Designing a nanobody against an archaeal DUF91 domain-containing protein

The target, a DUF91 domain-containing protein from Archaea: MIKAKLIKHDRYVKELVSLIRPNYDSISTHIFLSNNKRVIGEIDIVAEKNGKIDVFEVKCSYRIYKARQQLRKIKKYLDKPINNFFFYCGSANLLHLINI

The starting nanobody, numbered sequentially along its chain: QVQLVESGGGLVQAGGSLTLSCVASGRTSSVIAMGWFRQAPGKEREFVAAIILFLDSTNYADSVKGRFTISRDDAKNTVYLQMNSLKPEETAVYYCAAASSIRFGLYEELVDYWGQGTQVTVSS

Predicted complex (target, then binder):
Amino acid sequence: MIKAKLIKHDRYVKELVSLIRPNYDSISTHIFLSNNKRVIGEIDIVAEKNGKIDVFEVKCSYRIYKARQQLRKIKKYLDKPINNFFFYCGSANLLHLINI
Amino acid sequence: QVQLVESGGGLVQAGGSLTLSCVASGRTSSVIAMGWFRQAPGKEREFVAAIILFLDSTNYADSVKGRFTISRDDAKNTVYLQMNSLKPEETAVYYCAAASSIRFGLYEELVDYWGQGTQVTVSS
């Protein structure tokens, strides 16, 4: 990925965290997804409320099919049940609930 | 799909109060925001109030702030609009709306499901 897209992506992650923060007990960003001690991906945002976690995948543009694929990977390899899966399109300021 | 059924509309005198209800049924877990729009005769439909369910966050049109309150009862899949200090210009059909996408507010172009509307008439 080009450096400018990575900077923009991180800005959108921070933007989304600030908007959702009041509703969650804790929020973690850039969480590595591992399989047998090998990093196989990264989770943009994991947010917890009342013992339930929601996962947010952030893209700069409306790449919903890629976001859905990443969220399926997170569902498969994360050792915790996930309550909700979200896609955030930063350029459109759009948050979308994803059914997986 | 999601079905939305409004109730509570009617005739009320200016300065009076009215509570609207919207009951959601079907695949209600697929929506993350619910709210109210209204349309007066000869005017475009306009935003009134919304609640972003997963954030428990509310938004209001400037014209109704301080007088209207949106709330919910998750056990009944119901959203309420309490309308106080009603004015004659608030005479309109009030529509319940629901969406699975937001821009941290409920925008008409993002609404996935509409109710059939309930008439509110405020007499002077």
């Amino acid at each position: 990925m080009i450096k400018a897209k990575l900077i923009k992506h991180d800005r959108y992650v921070k933007e989304l965290v600030s908007l959702i923060r009041p509703n969650y007990d804790s929020i973690s960003t850039h969480i590595f997804l591992s399989n047998n001690k090998r990093v196989i991906g990264e989770i943009d945002i994991v947010a917890e409320k009342n013992g339930k976690i929601d996962v947010f995948e952030v893209k700069c543009s409306y790449r919903i099919y890629k976001a859905r694929q990443q969220l399926r990977k997170i569902k498969k390899y994360l050792d915790k049940p996930i309550n909700n899966f979200f896609f955030y399109c930063g350029s459109a300021n759009l948050l979308h609930l994803i059914n997986i | 799909q999601v079905q939305l059924v409004e109730s509570g509309g009617g005739l009320v005198q200016a300065g009076g109060s009215l509570t609207l209800s919207c009951v959601a049924s079907g695949r209600t877990s697929s929506v993350i925001a619910m709210g109210w729009f209204r349309q007066a005769p000869g005017k475009e439909r306009e935003f009134v109030a919304a609640i972003i369910l997963f954030l428990d966050s509310t938004n209001y049109a400037d014209s109704v702030k301080g007088r209207f309150t949106i709330s919910r009862d998750d056990a009944k899949n119901t959203v309420y609009l309490q309308m106080n200090s009603l004015k004659p210009e608030e005479t309109a059909v009030y529509y319940c709306a629901a969406a699975s996408s937001i821009r941290f507010g409920l925008y008409e172009e993002l609404v996935d499901y509409w109710g059939q509307g309930t008439q509110v008439t405020v007499s002077s």

Every structure and outcome described here comes from a model's prediction, and none from an experiment.

Trial 1. Imagine a binder that differs from the baseline, the best design so far, only by F104Y in CDR3. How would its predicted affinity compare? Result: It is lower, so the starting design remains the baseline. The binder's F104 lies against the target's L16, L19, I20 and L95, whereas tyrosine rests against N93 instead. The binder's I32 also leaves target F86, and its S101 loses a hydrogen bond to target H96. A hydroxyl at the ring's tip is probably unwelcome in such a hydrophobic patch.

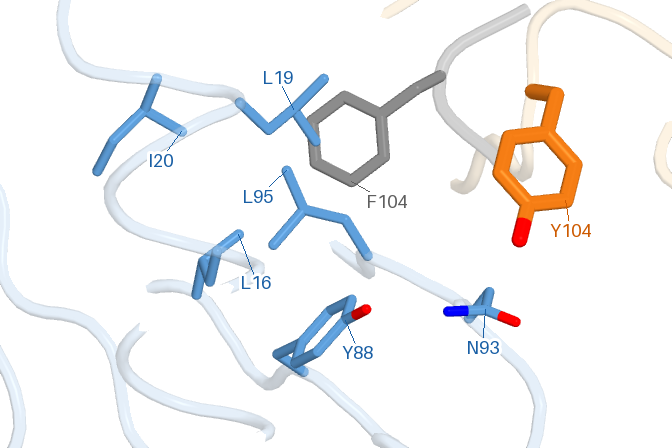
F104Y beside target L16, L19, I20, N93 and L95, with the old side chain gray, the new one orange and target residues blue. The close-ups each come from a single predicted structure, whose polar contacts are dashed; only those that persist from model to model count as bonds in the text.

Trial 2. True or false: I32V, in CDR1, would cost the binder some of its predicted binding. Result: False; predicted binding is retained, and the baseline stands. Isoleucine sits against the target's F86 and L97, which the shorter valine only grazes. The binder's S101 loses its hydrogen bond to target H96 but meets L94, while binder F54 reaches target Y24. These gains and losses may roughly cancel.

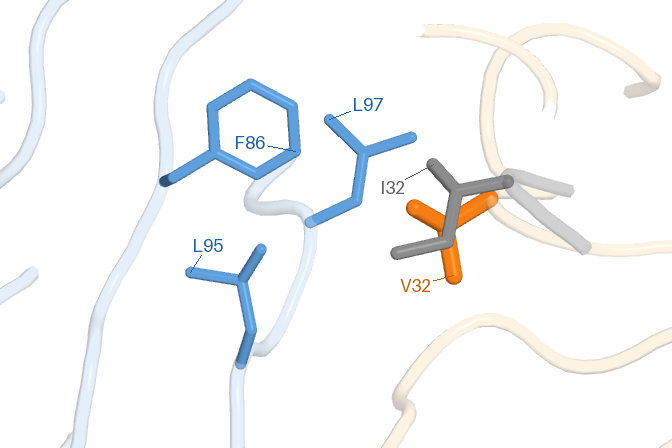
I32V with target F86, L95 and L97.

Trial 3. What is the impact of I102T, in CDR3, on predicted binding strength? Result: It increases, and I102T enters the baseline. Threonine keeps the backbone-to-backbone hydrogen bond with target L95 but gives up isoleucine's packing against that residue. The binder's I32 now meets L95 and its F54 meets target I20, although binder F104 leaves target L16 and the S101 bond to target H96 disappears. Threonine is smaller but still branched at the beta carbon, so it may hold the backbone extended while letting its neighbors settle.

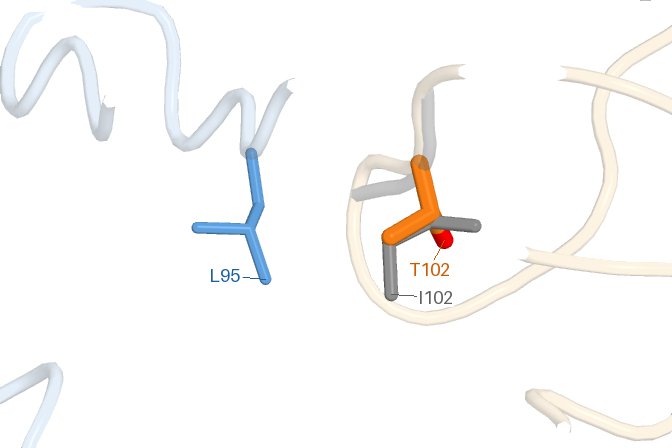
I102T next to target L95.

Trial 4. Is predicted binding lost with F104W, in CDR3? Result: No, the model predicts a gain, and F104W is carried forward. In the current baseline, phenylalanine touches the target's L19, Y88, N93 and L95. Tryptophan keeps L19, Y88 and L95, reaches L16 and forms a hydrogen bond to N93, although binder F54 loses touch with target F56. The larger indole ring plausibly fills the hydrophobic patch better, and its NH offers a donor suited to a polar neighbor.

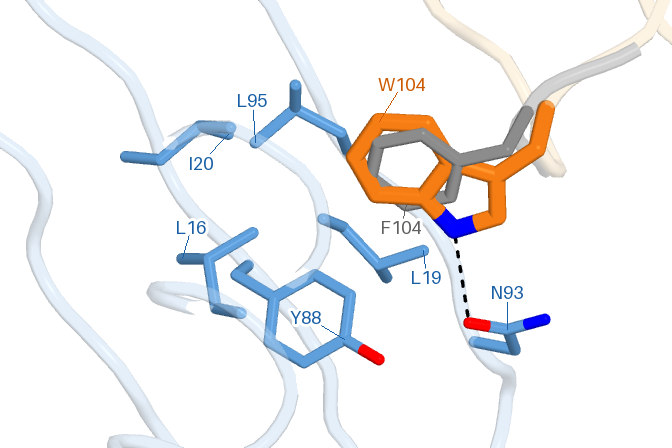
F104W among target L16, L19, Y88, N93 and L95.

Trial 5. Does R27K, in CDR1, improve complementarity with the target? Result: No, predicted binding is about the same, and the change is set aside. Arginine only brushes the target's N99, and lysine finds no lasting partner. Exchanging one long, positive side chain for another probably matters little this far out on the rim.

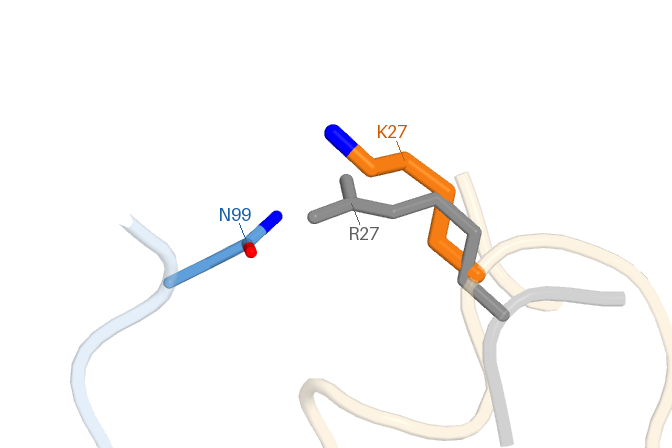
R27K near target N99.

Trial 6. Suppose the only difference from the baseline is T102S, in CDR3. How would the affinity compare? Result: Predicted affinity is far lower, so threonine stays. Both residues make the same backbone hydrogen bond with target L95, and the contacts do not explain the drop. Serine lacks the beta branch that threonine and isoleucine share, so one possibility is that it holds this stretch less firmly in a strand-like shape.

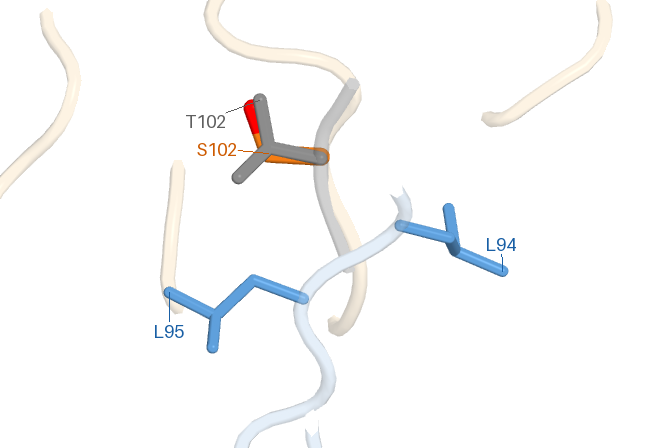
T102S alongside target L94 and L95.

Trial 7. True or false: the model expects S30N, in CDR1, to weaken binding. Result: False; predicted binding holds about level, and the baseline is unchanged. Serine skims the target's L97 and N99, while asparagine makes a hydrogen bond to N99. A bond at the edge of an interface competes with water, which may be why it brings no clear benefit.

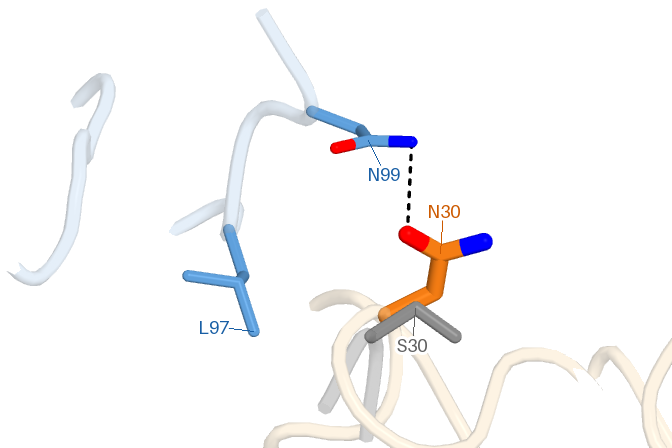
S30N with target L97 and N99.

Trial 8. Identify the effect of S101G, in CDR3, on computed binding strength. Result: It decreases, and serine is kept. The binder's S101 nestles against the target's L94 and H96, whereas glycine makes only glancing contact with L94, L95 and H96. Removing the side chain takes away that packing and probably also loosens the backbone between binder positions 100 and 102, which both hydrogen-bond to the target's strand.

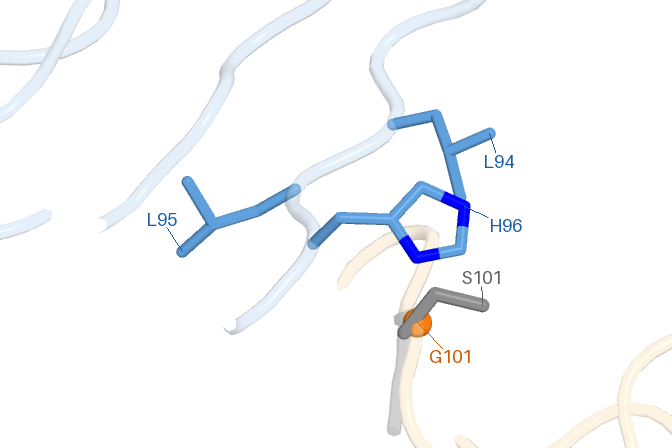
S101G facing target L94, L95 and H96.

Trial 9. Does I32L, in CDR1, give up any predicted binding? Result: No, predicted binding is preserved, though without a gain, so isoleucine remains. In this baseline I32 rests on the target's F86 and L95. Leucine keeps both and adds H96 and L97, while binder F54 picks up target Y24. An equally large hydrophobic side chain seems acceptable in this setting, but touching more residues does not by itself make a better design.

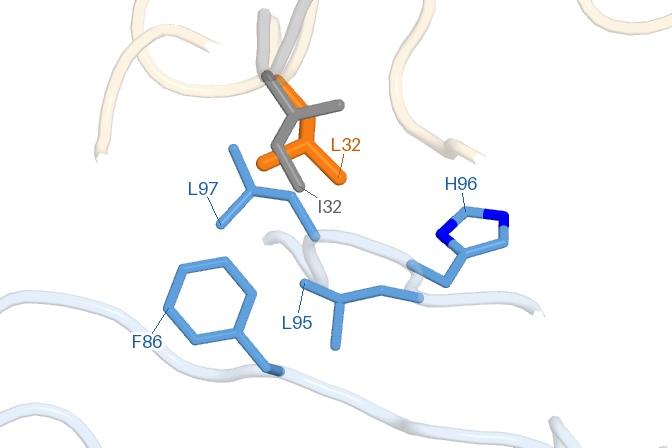
I32L against target F86, L95, H96 and L97.

Trial 10. Does S29Q, in CDR1, make for a better fit to the target? Result: No, predicted binding is essentially unchanged, and the baseline stands. Serine has only fleeting contact with the target's L97. The longer glutamine also comes near N99 but engages neither firmly. Like binder positions 27 and 30, this one appears too peripheral for a polar substitution to count for much.

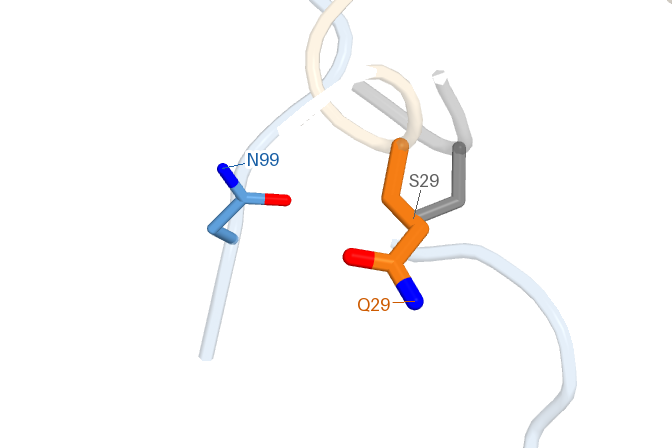
S29Q near target N99.

Trial 11. Picture the baseline with just W104Y, in CDR3. Where would its affinity stand? Result: It is predicted to be far lower, and tryptophan is retained. Tyrosine still touches the target's L19 and L95 but loses L16, Y88 and the hydrogen bond to N93. The binder's F54 shifts from target I20 and L95 to L97, and its S100 loses the backbone bond with L97. New contacts from binder S29 and I32, to target N99 and H96 respectively, do not compensate. Again the phenol ring seems a poor match, and the disturbance spreads to other loops.

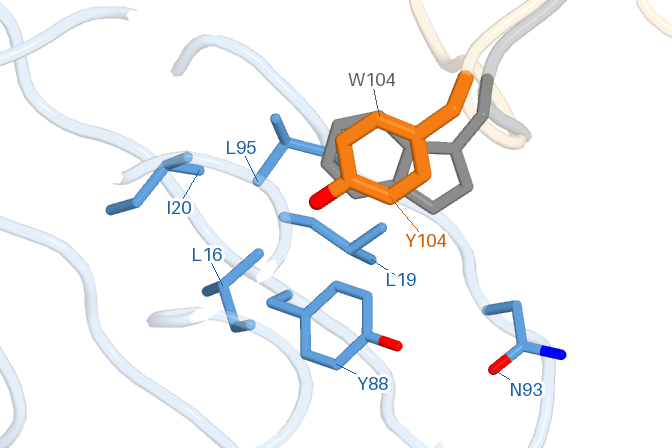
W104Y among target L16, L19, Y88, N93 and L95.

Trial 12. True or false: S100R, in CDR3, would take away some predicted binding. Result: False; the binder is predicted to gain, and S100R joins the baseline. Arginine keeps serine's backbone-to-backbone hydrogen bond with target L97 and adds a bond from its own backbone to H96. The binder's F54 also reaches target Y24, and its W104 reaches I20. No salt bridge appears, so the benefit may come from a better-seated loop more than from the added charge.

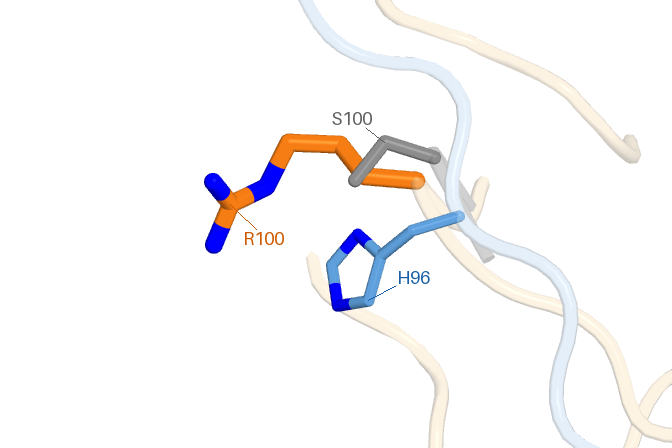
S100R beside target H96.

Trial 13. What does R103S, in CDR3, do to modelled binding strength? Result: It falls, so arginine stays. The binder's R103 lies against the target's L94. Serine gives up that contact and instead forms a hydrogen bond to the backbone of target N93. The new bond apparently cannot replace what arginine supplies, whether that is its reach, its charged tip or both.

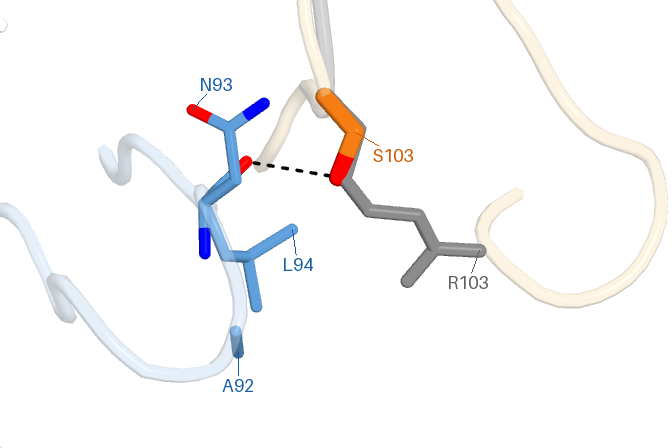
R103S with target A92, N93 and L94.

Trial 14. Is binding expected to be lost with W104M, in CDR3? Result: Yes, predicted binding declines sharply, and the change is dropped. Tryptophan spans the target's L16, L19, I20, Y88 and L95 and bonds to N93, while methionine keeps only L19. The binder's F54 slides off target Y24, F86 and L95 toward L97, and new contacts from binder I32 and L55 do not make up for it. Hydrophobicity alone seems insufficient here, since a slim, flexible chain cannot cover the surface that a broad ring does.

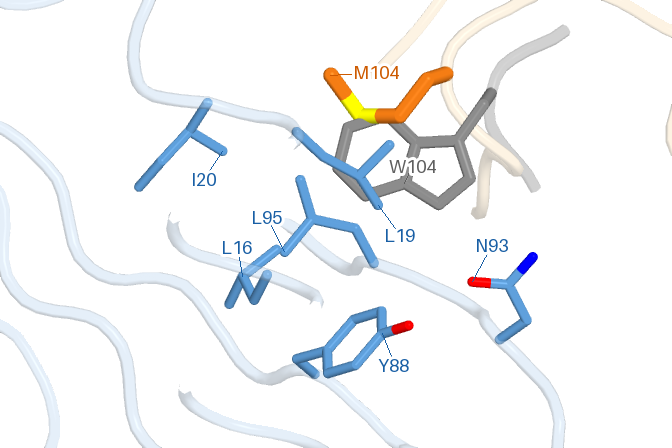
W104M among target L16, L19, I20, Y88, N93 and L95.

Trial 15. Does I32R, in CDR1, improve complementarity at the interface? Result: No, predicted binding is much worse, and the baseline keeps I32. Isoleucine now sits against the target's F86, L95 and L97. With arginine, the model cannot place the binder reliably, so there are no new contacts to interpret. A likely cause is the cost of pushing a long, charged side chain into a hydrophobic surface.

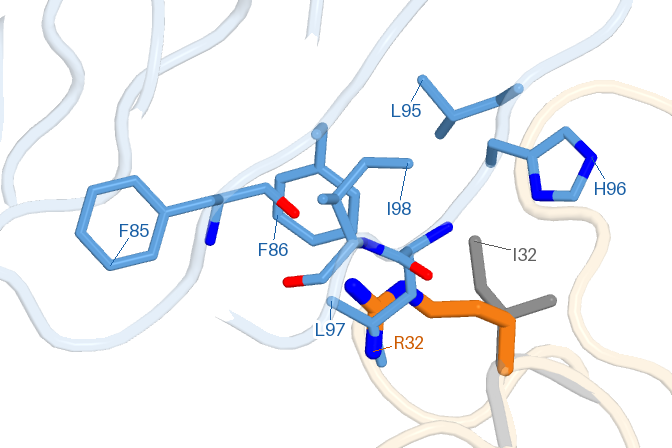
I32R laid onto the earlier design's pose, near target F86, L95, H96 and L97.

Trial 16. Imagine changing only L55H, in CDR2. How would the predicted affinity compare with the baseline's? Result: It is lower, so leucine remains. Both side chains lean on the target's N23, and the histidine variant adds a hydrogen bond to N23 through its backbone. However, the binder's W104 loses contact with target Y88. The more polar ring may shift the binder against this helix, at a cost that outweighs the added bond.

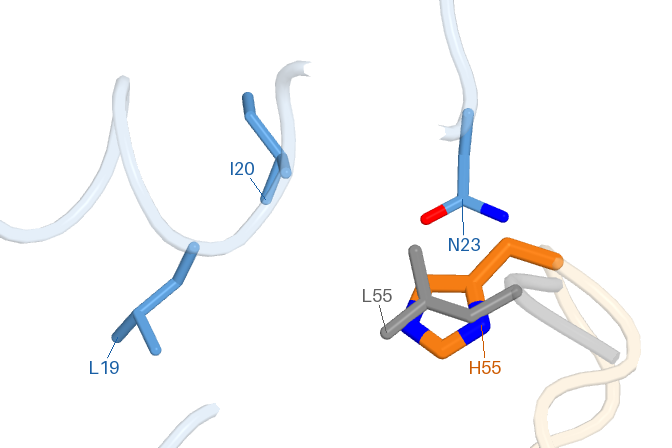
L55H next to target L19, I20 and N23.

Trial 17. True or false: R103M, in CDR3, would cost the binder predicted affinity. Result: True, the predicted loss is large, and arginine is kept. Methionine touches the target's L94 just as arginine does, but the binder's L110 loses its own contact with L94. That small difference hardly explains so large a drop. Since serine and methionine both fall short, arginine's charged tip may matter, perhaps by supporting the loop's shape.

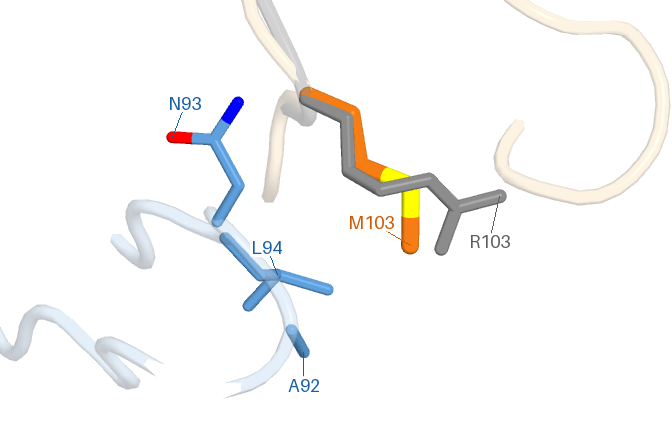
R103M with target A92, N93 and L94.

Trial 18. Identify the impact of I32L, in CDR1, now that the baseline carries R100. Result: Predicted binding strength decreases greatly, and isoleucine stays. Leucine keeps the contacts with the target's F86, L95 and L97 and adds H96, but the binder's W104 loses target I20. The same change was neutral in trial 9, and only S100R separates the two baselines. The contacts do not fully account for this, though the loop as seated with R100 may leave less tolerance for leucine's different branching.

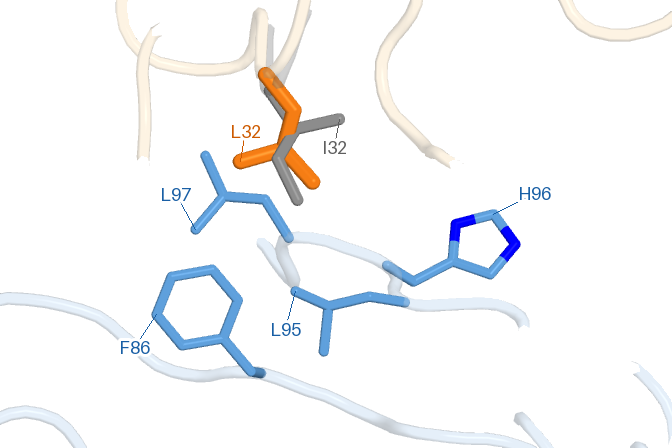
I32L in the binder carrying R100, against target F86, L95, H96 and L97.

Trial 19. Is predicted binding lost with F54I, in CDR2? Result: Yes, it declines, and phenylalanine is retained. The binder's F54 reaches the target's I20, Y24, F56, F86 and L95, and its backbone bonds to N23. Isoleucine keeps only F86 and turns toward N84 and L97, while the backbone bond to N23 passes to binder L55. A flat aromatic ring probably bridges the target's helix and strands in a way that a compact, branched chain cannot.

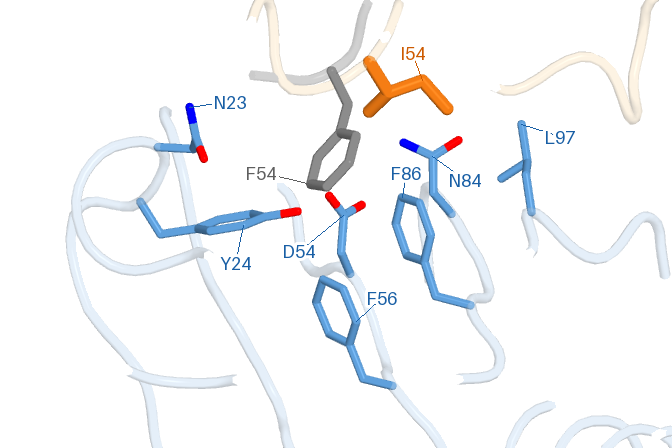
F54I with target N23, Y24, F56, N84, F86 and L97.

The best design overall combines I102T, F104W and S100R. It is predicted to bind far better than the starting nanobody, and its interface is modelled with confidence.

Its sequence is: QVQLVESGGGLVQAGGSLTLSCVASGRTSSVIAMGWFRQAPGKEREFVAAIILFLDSTNYADSVKGRFTISRDDAKNTVYLQMNSLKPEETAVYYCAAARSTRWGLYEELVDYWGQGTQVTVSS

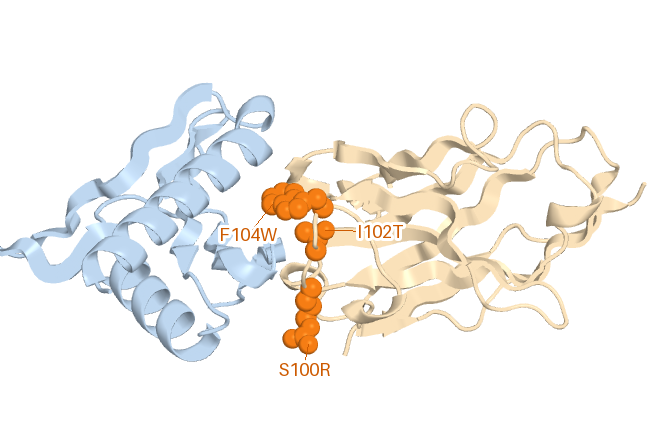
The whole final complex, with the target pale blue, the binder pale orange and the side chains that differ from the start as orange spheres.

So what does this target want from a binder? The predictions favor aromatic side chains on the hydrophobic surface between its helix and strands. At binder position 104, tryptophan does best, covering target L16, L19, I20, Y88 and L95 and bonding to N93. At position 54, phenylalanine links target I20 and Y24 with F56, F86 and L95. Isoleucine at 32 extends this cover over target F86, L95 and L97, and leucine is preferred to histidine at 55, beside target N23.

The predictions also favor a CDR3 backbone paired with the target's strand at L95 and L97. That stretch of the binder does best with arginine at 100, serine at 101, the small, beta-branched threonine at 102 and arginine at 103, which shares target L94 with binder L110. The polar changes tried at binder positions 27, 29 and 30 make little difference.

The changes to avoid, by these predictions, are tyrosine or methionine at 104, isoleucine at 54, glycine at 101, serine at 102, and serine or methionine at 103. At position 32, arginine fares badly, and so does leucine once R100 is present. An added hydrogen bond or a wider set of contacts is no guarantee of a predicted gain, especially when it disturbs the packing of W104 and F54.